Mutating a nanobody against the ribosome maturation factor RimM

The target is RimM from Thermoflavifilum: MARLVTGYAENYYPVGKIVGVRGIRGEMVVQHTMGEDPVLDQWEVVFIELRKHSFIPYFIQSAQLPNTHELWLQLQEIQTREQALPLIHKQLYLPEEEFRARAPHSPFQLLGYEIHIQDKSSPGCLGLVEEIIEAPTQLILKTFYQQKEILIPLNEQTWVATDSRKRQLHLRLPEGLLDVYL

The starting binder is a nanobody (VHH) of 125 residues: QVQLVESGGGLVQAGGSLRLACIASGRTSSIFATAWFRQAPGKEREFVAAISFLIDITYYGESVKGRFTISRDNAKNTVYLQMNRLKPEDTAVYFCAASTSLRVNTYKPRDYDFWGQGTQVTVSS

The two are predicted to dock like this:
């Protein structure tokens, strides 16, 4: 799962989750959310959420894409396996401007968009895209509606349009989806 | 499935403008991105511009940035390429391409499933 975290002055977008440690020098394996062909050139800093809303900058020594799903990171502050192990399961972030530049093809740029339903009986904003889950043939959007957690499939059947200027995602919901949650 | 037809090519003097259109038909609701590529004689196919419909972002090749604009008209299932301040180096066959993948790499021809037959653009000096 990948979530948007808002701070006082800017939004933090998910780069990925640390899922393992590689070798004796603490190189980390990241299941990344940067989409296809992320930009690794001259990448100097990534943020780790060590505690809720505590984003600590770490300096990148090297970054590699061994395959489409993994990012291998060596951080300057992390030079041993023992230093890296406590970071397993921590989430990595970038500020919005840098995420847009480094992950131009990532569907996770839709985090924080308003969800609008194209339904004549239920108009208006349902909520914000709070989390995105990647599935083999679709994305699953998490939002809160009437204080209930709602999981919405995003695929060719539900997607209507995206308006990036208004940060709006227009969807057509499966019949009865909201009834299940309400 | 998806068919793409380009139009709007032709001969134009350097400094002039052309507007290309890519008209999609068939199962167009499954298209998540449309792009333009071009190929000059003896050269490999070059990325020109793309629009991702899913994230509503446009992308441009370095050689056309600031001169070309990609846009769409959903009502007509049409994507346009407005080409301004044309140079002789822009002379090529321009191809429209469409992708049905939610994870679209806009720059790579192999990520596009459907292709038009191309339209010739010739820019005279």

The site includes the target's Arg100 to Leu110, Glu134 to Leu139 and Leu154 to Arg165. The binder's CDR1 loop meets target Glu156 and Trp159, CDR2 reaches from target Pro104 and Leu110 to Trp159 and Ser164, and CDR3 touches target Glu36, His105, Glu134 and Gln138. Numbering is sequential along each chain and follows no antibody scheme.

All structures and outcomes here are computed predictions that no measurement has verified. Each trial mutates the current lead, the best binder so far, and is compared with it.

What does p.Asp56Pro do in CDR2? It brings a large predicted loss. Binder Asp56 rests against target Thr162 and Ser164, hydrogen bonding to Ser164 through both side chain and backbone. The proline variant cannot be placed reliably on the target. Proline has neither a carboxylate nor a backbone NH, so it probably cannot sustain those bonds.

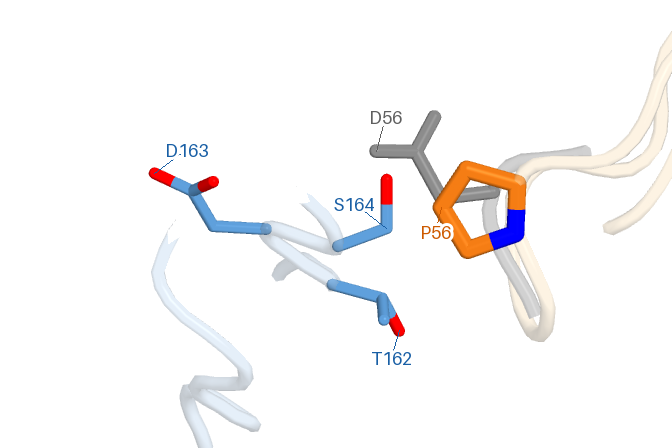
Binder p.Asp56Pro beside target Thr162, Asp163 and Ser164, with the old side chain gray, the new one orange and target residues blue. Only one of the repeated predictions is pictured each time, with dashes for its possible hydrogen bonds; only those that persist from model to model count as bonds in the text.

How does p.Leu54Met fare in the same loop? Predicted binding is much weaker. Binder Leu54 nestles against target Leu110, Leu154 and Trp159, while its backbone hydrogen bonds to Thr162. With methionine, no dependable binding arrangement emerges. Both residues are hydrophobic, so this patch may prefer leucine's branched shape to a longer, more flexible chain.

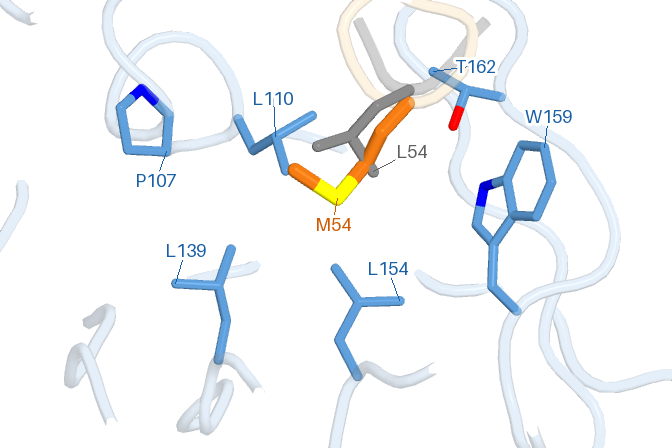
Binder p.Leu54Met with target residues including Leu110, Leu154 and Trp159.

What follows from p.Arg103Lys in CDR3? It is computed to be unfavorable. Binder Arg103 forms a salt bridge with target Glu134. Lysine keeps the positive charge, yet the binder's placement becomes uncertain, suggesting that arginine's reach or its broad guanidinium group matters too.

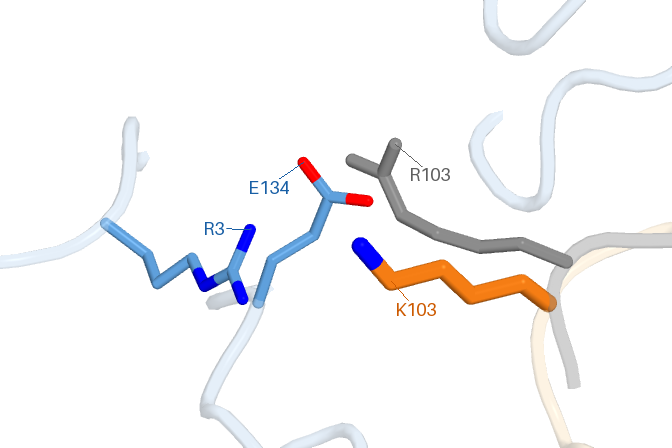
Binder p.Arg103Lys near target Arg3 and Glu134.

What is the effect of p.Phe53Ile in CDR2? It is expected to reduce affinity sharply. Binder Phe53 lies against target Trp159, whereas the variant finds no convincing position. A flat aromatic ring probably offers tryptophan a surface that the smaller, branched isoleucine cannot match.

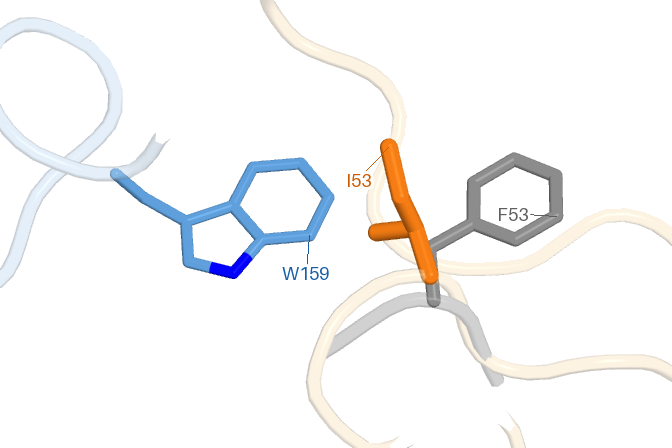
Binder p.Phe53Ile, laid onto the earlier design's pose, beside target Trp159.

How does p.Val104Leu in CDR3 compare? Predicted binding is weaker. Binder Val104 has no lasting target contact, and leucine reaches target Pro107. Meanwhile, binder Asp56 loses its packing against target Thr162, its backbone hydrogen bond to Ser164 and its closeness to the like-charged Asp163. The new contact seems to come at the cost of unsettling CDR2.

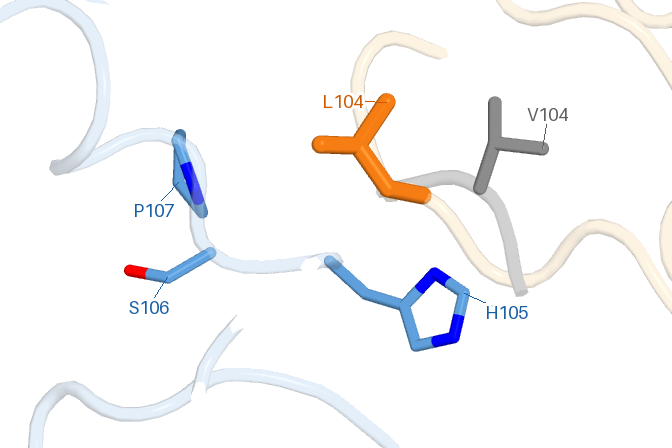
Binder p.Val104Leu near target His105, Ser106 and Pro107.

What happens with p.Asp56Asn? The predicted loss is large. Binder Asp56 sits near the negative charge of target Asp163, so a neutral residue of similar shape might seem attractive. Yet asparagine leaves the complex poorly defined. The hydrogen bonds to target Ser164 may depend on a carboxylate, whose oxygens are both strong acceptors.

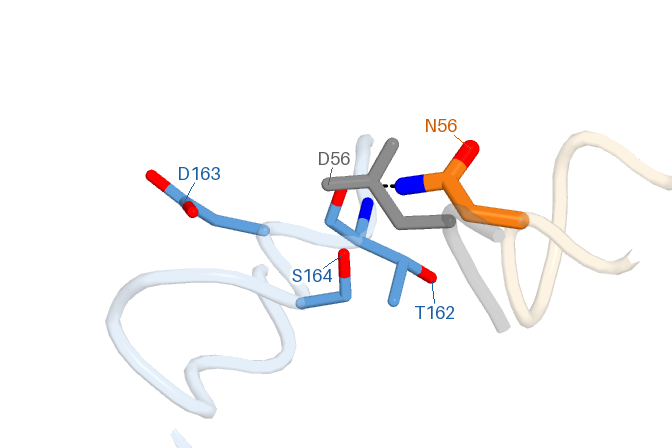
Binder p.Asp56Asn beside target Thr162, Asp163 and Ser164.

And what of p.Asp56Glu? It is computed to be unfavorable, though less so than asparagine or proline. Glutamate retains the carboxylate but adds a carbon, and its contacts cannot be assigned with confidence. Charge may help here, with aspartate's shorter length better suited to target Ser164.

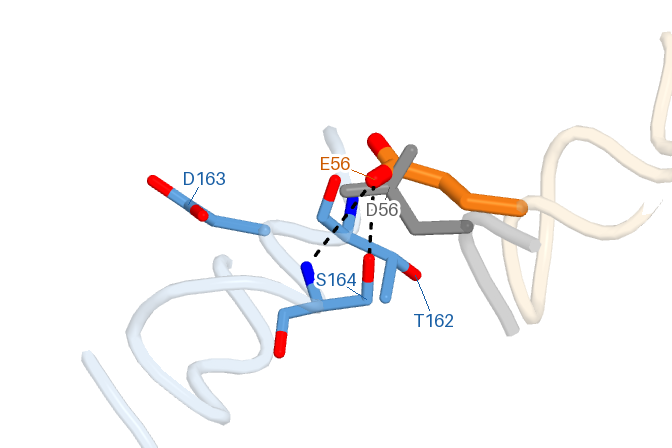
Binder p.Asp56Glu beside target Thr162, Asp163 and Ser164.

What does p.Asp111Ser do in CDR3? It gives a predicted gain, and this variant replaces the starting design as the current lead. Neither aspartate nor serine at this binder position touches the target consistently. The mutation removes a negative charge, but the contacts do not explain the improvement.

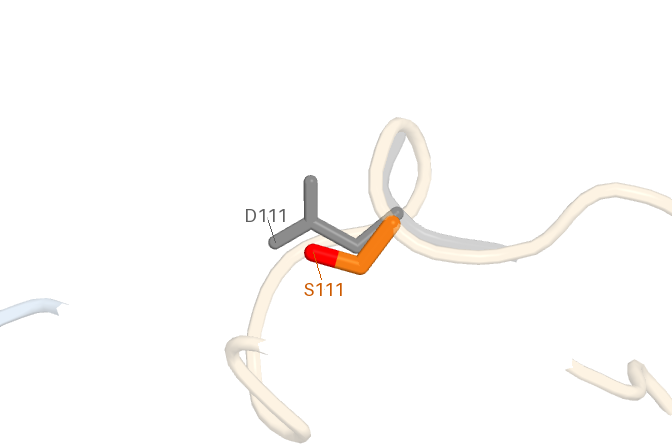
Binder p.Asp111Ser, with no target residue close enough to be drawn.

How does p.Tyr107His fare in CDR3? It is expected to reduce affinity. Binder Tyr107 packs against target His105, which the replacement histidine only grazes. The smaller, more polar ring probably covers that residue less well.

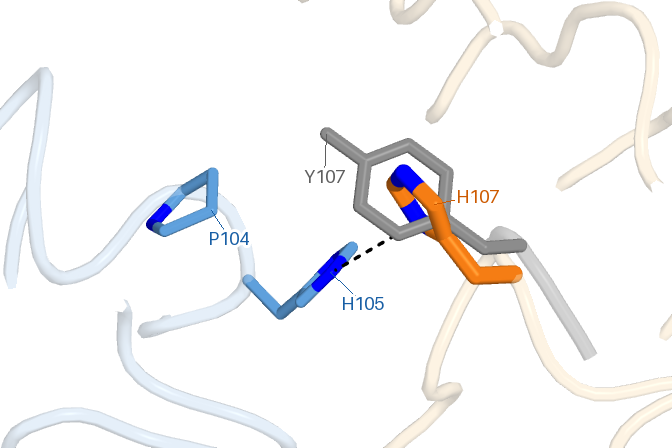
Binder p.Tyr107His near target Pro104 and His105.

What does p.Leu54Met do now that the binder carries Ser111? Predicted binding is again much weaker. In the current lead, Leu54 contacts target Leu110 and Leu154 and keeps its backbone bond to Thr162. Methionine once more yields no trustworthy placement, so the preference for leucine holds in both backgrounds.

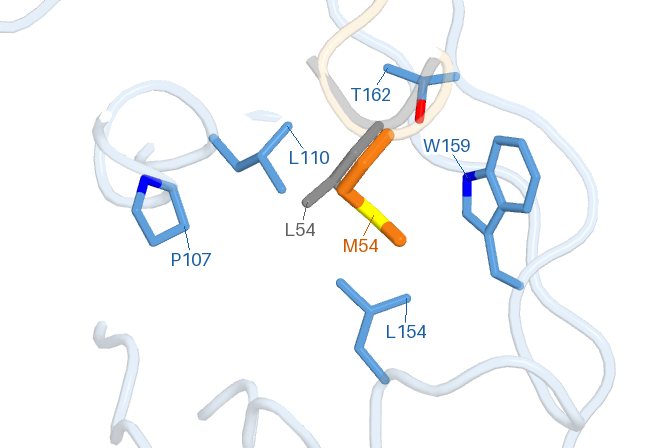
Binder p.Leu54Met with target Pro107, Leu110, Leu154, Trp159 and Thr162.

What comes of p.Ile57Leu in CDR2? Predicted binding is about the same, and the mutation is not kept. Binder Ile57 brushes target Arg100 and Gln109, while leucine brushes Pro104 and Gln109. Nearby, binder Ile55 gains packing against target His105 and Gln109 but loses Leu110, changes that may roughly cancel.

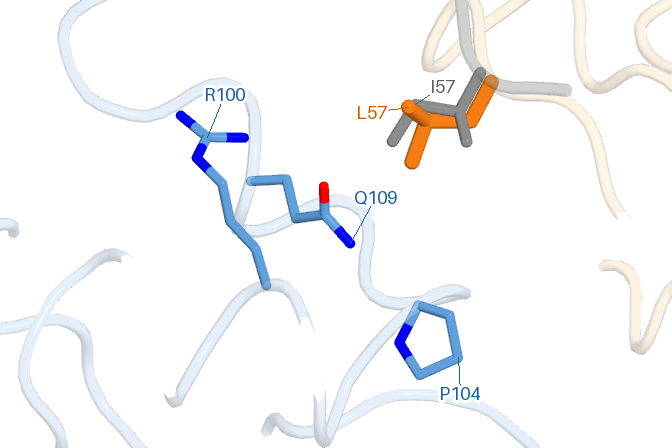
Binder p.Ile57Leu near target Arg100, Pro104 and Gln109.

What comes of p.Ile55Leu in the same loop? Predicted binding is stronger, and Leu55 joins Ser111 in the current lead. Binder Ile55 leans on target Leu110, and leucine keeps that contact while adding target His105. Moving the side chain's branch one carbon outward apparently lets the same nonpolar volume span both residues.

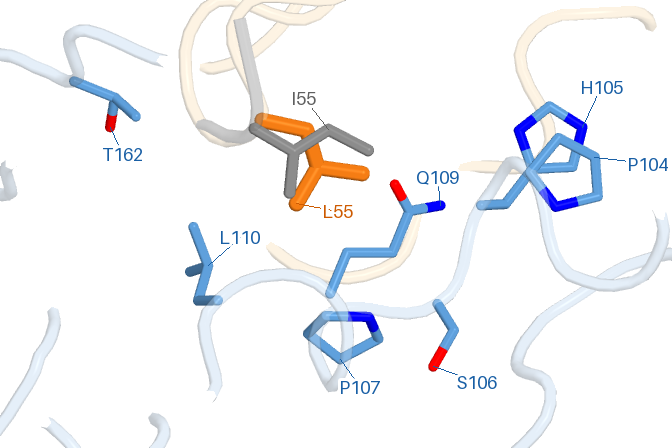
Binder p.Ile55Leu with target residues including His105, Gln109 and Leu110.

How does p.Ile31Val in CDR1 compare? It is computed to be neutral, so the current lead stands. Either side chain only skims target Trp159, which may be why trimming a carbon matters little. Binder Ser30 loses its packing against target Glu156 without an evident cost.

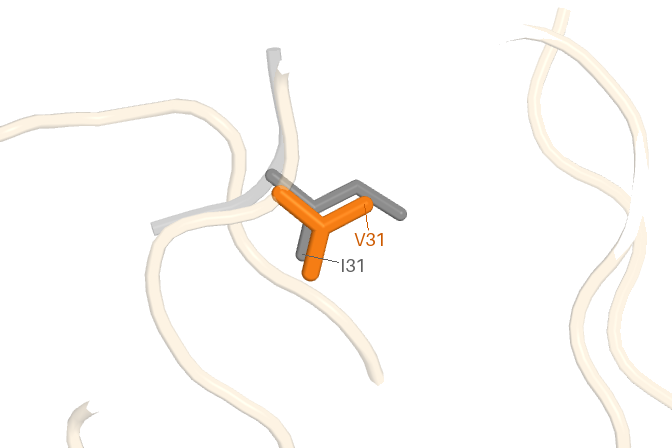
Binder p.Ile31Val, with no target residue near enough to be shown.

What does p.Ile57Leu do with binder Leu55 in place? Expected affinity is essentially unchanged, and isoleucine stays. Both side chains make only glancing contact with target Pro104 and Gln109. Reshaping a nonpolar group seems to offer this part of the site nothing new.

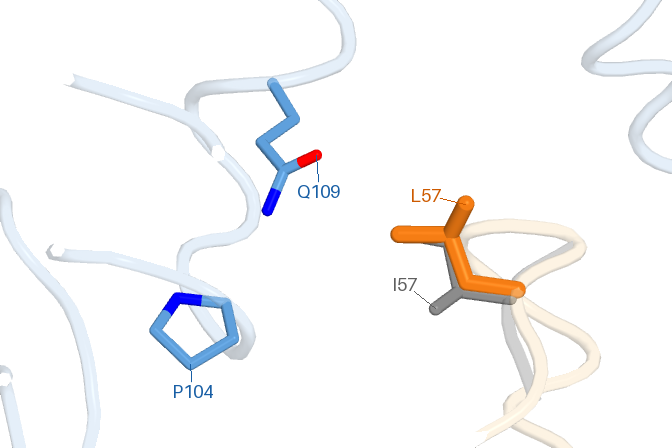
Binder p.Ile57Leu near target Pro104 and Gln109.

What is the effect of p.Leu54Tyr? It produces a predicted loss. In the current lead, Leu54 sits against target Leu110 and Trp159. Tyrosine keeps Leu110 and the backbone bond to target Thr162, but trades Trp159 for target Pro107, and binder Ser30 no longer packs against target Glu156. The ring appears to fit, though in a way that serves the hydrophobic patch less well.

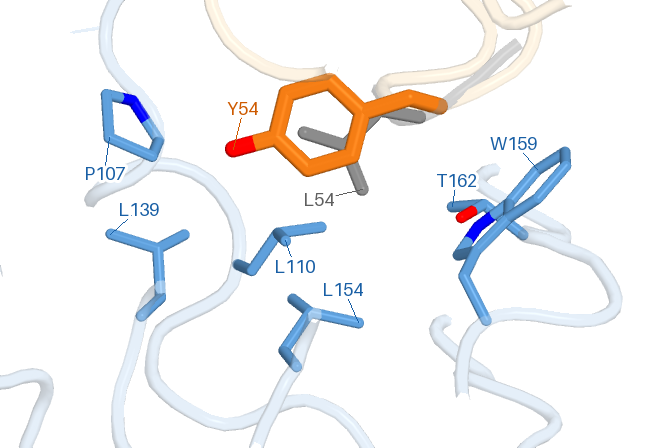
Binder p.Leu54Tyr with target residues including Pro107, Leu110 and Trp159.

And what of p.Leu54Glu? It is computed to be highly unfavorable. Where leucine meets target Leu110 and Trp159, glutamate leaves the binder without a credible docking position. Burying a carboxylate among these nonpolar side chains would probably strip away its water with little in return.

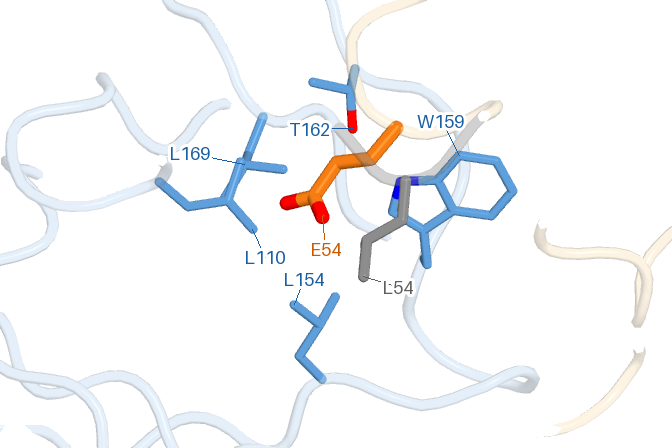
Binder p.Leu54Glu, laid onto the earlier design's pose, with target residues including Leu110, Leu154 and Trp159.

What happens with p.Ile57Arg? It is expected to enhance affinity greatly, and the variant becomes the current lead. Binder Ile57 scarcely reaches target Pro104 and Gln109. Arginine packs against Pro104 and hydrogen bonds to Gln109 and to the backbone of target Arg100, while binder Leu55 gains contact with Gln109. Its length and hydrogen bond donors likely outweigh any repulsion from the nearby positive charge of Arg100.

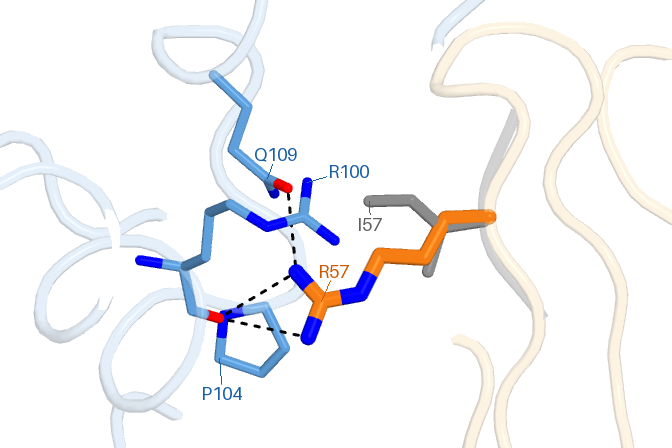
Binder p.Ile57Arg near target Arg100, Pro104 and Gln109.

How does p.Asp56Tyr fare? Predicted binding is far weaker. Binder Asp56 still lies against target Thr162 and hydrogen bonds to Ser164, but the tyrosine variant has no well-defined bound position. Like the other replacements here, a bulky neutral ring presumably cannot reproduce the bonding geometry of a short carboxylate.

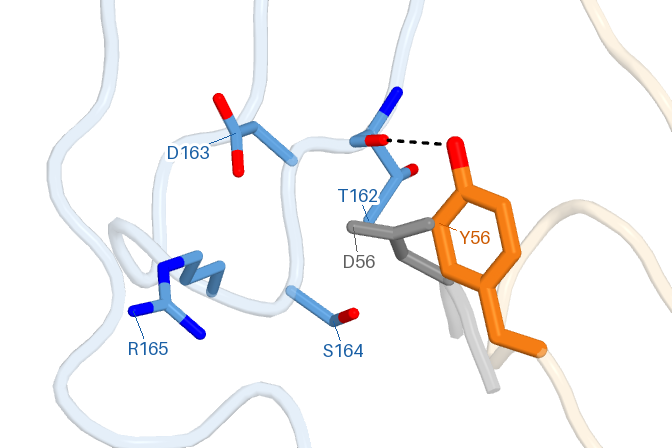
Binder p.Asp56Tyr beside target Thr162, Asp163, Ser164 and Arg165.

The best design overall carries p.Ile55Leu/p.Ile57Arg/p.Asp111Ser. Its predicted binding is much stronger than that of the starting nanobody, and its interface is modelled with confidence.

Its sequence is: QVQLVESGGGLVQAGGSLRLACIASGRTSSIFATAWFRQAPGKEREFVAAISFLLDRTYYGESVKGRFTISRDNAKNTVYLQMNRLKPEDTAVYFCAASTSLRVNTYKPRSYDFWGQGTQVTVSS

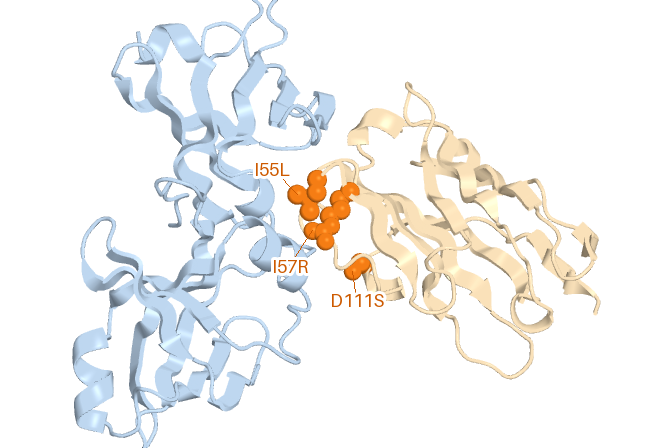
The whole final complex, with the target pale blue, the binder pale orange and the side chains from p.Ile55Leu/p.Ile57Arg/p.Asp111Ser as orange spheres.

For this target, the predictions favor an interface built around CDR2. They call for an aromatic ring at binder position 53 against target Trp159, leucine at 54 on target Leu110 and Trp159, and leucine at 55 across target His105, Gln109 and Leu110. Beside this nonpolar core, they favor the short carboxylate of binder Asp56 at target Ser164, and the long hydrogen bond donor Arg57 at target Gln109 and the Arg100 backbone. Both are preferred despite a like charge nearby.

In CDR3, the predictions favor binder Arg103 opposite target Glu134, binder Tyr107 against target His105 and, for no reason visible in the contacts, binder Ser111. In CDR1, binder Arg27 pairs with target Glu156 and binder Phe32 lies on target Glu156 and Trp159, although neither binder residue is varied here.

The predictions argue against methionine, tyrosine or glutamate at binder position 54, and against enlarging binder Val104 to leucine, which gains a contact while CDR2 loses others. They also discourage swaps that merely look conservative at established contacts, such as asparagine or glutamate for binder Asp56, lysine for Arg103 or histidine for Tyr107. At these positions, the target appears to select for length and shape as well as chemical class.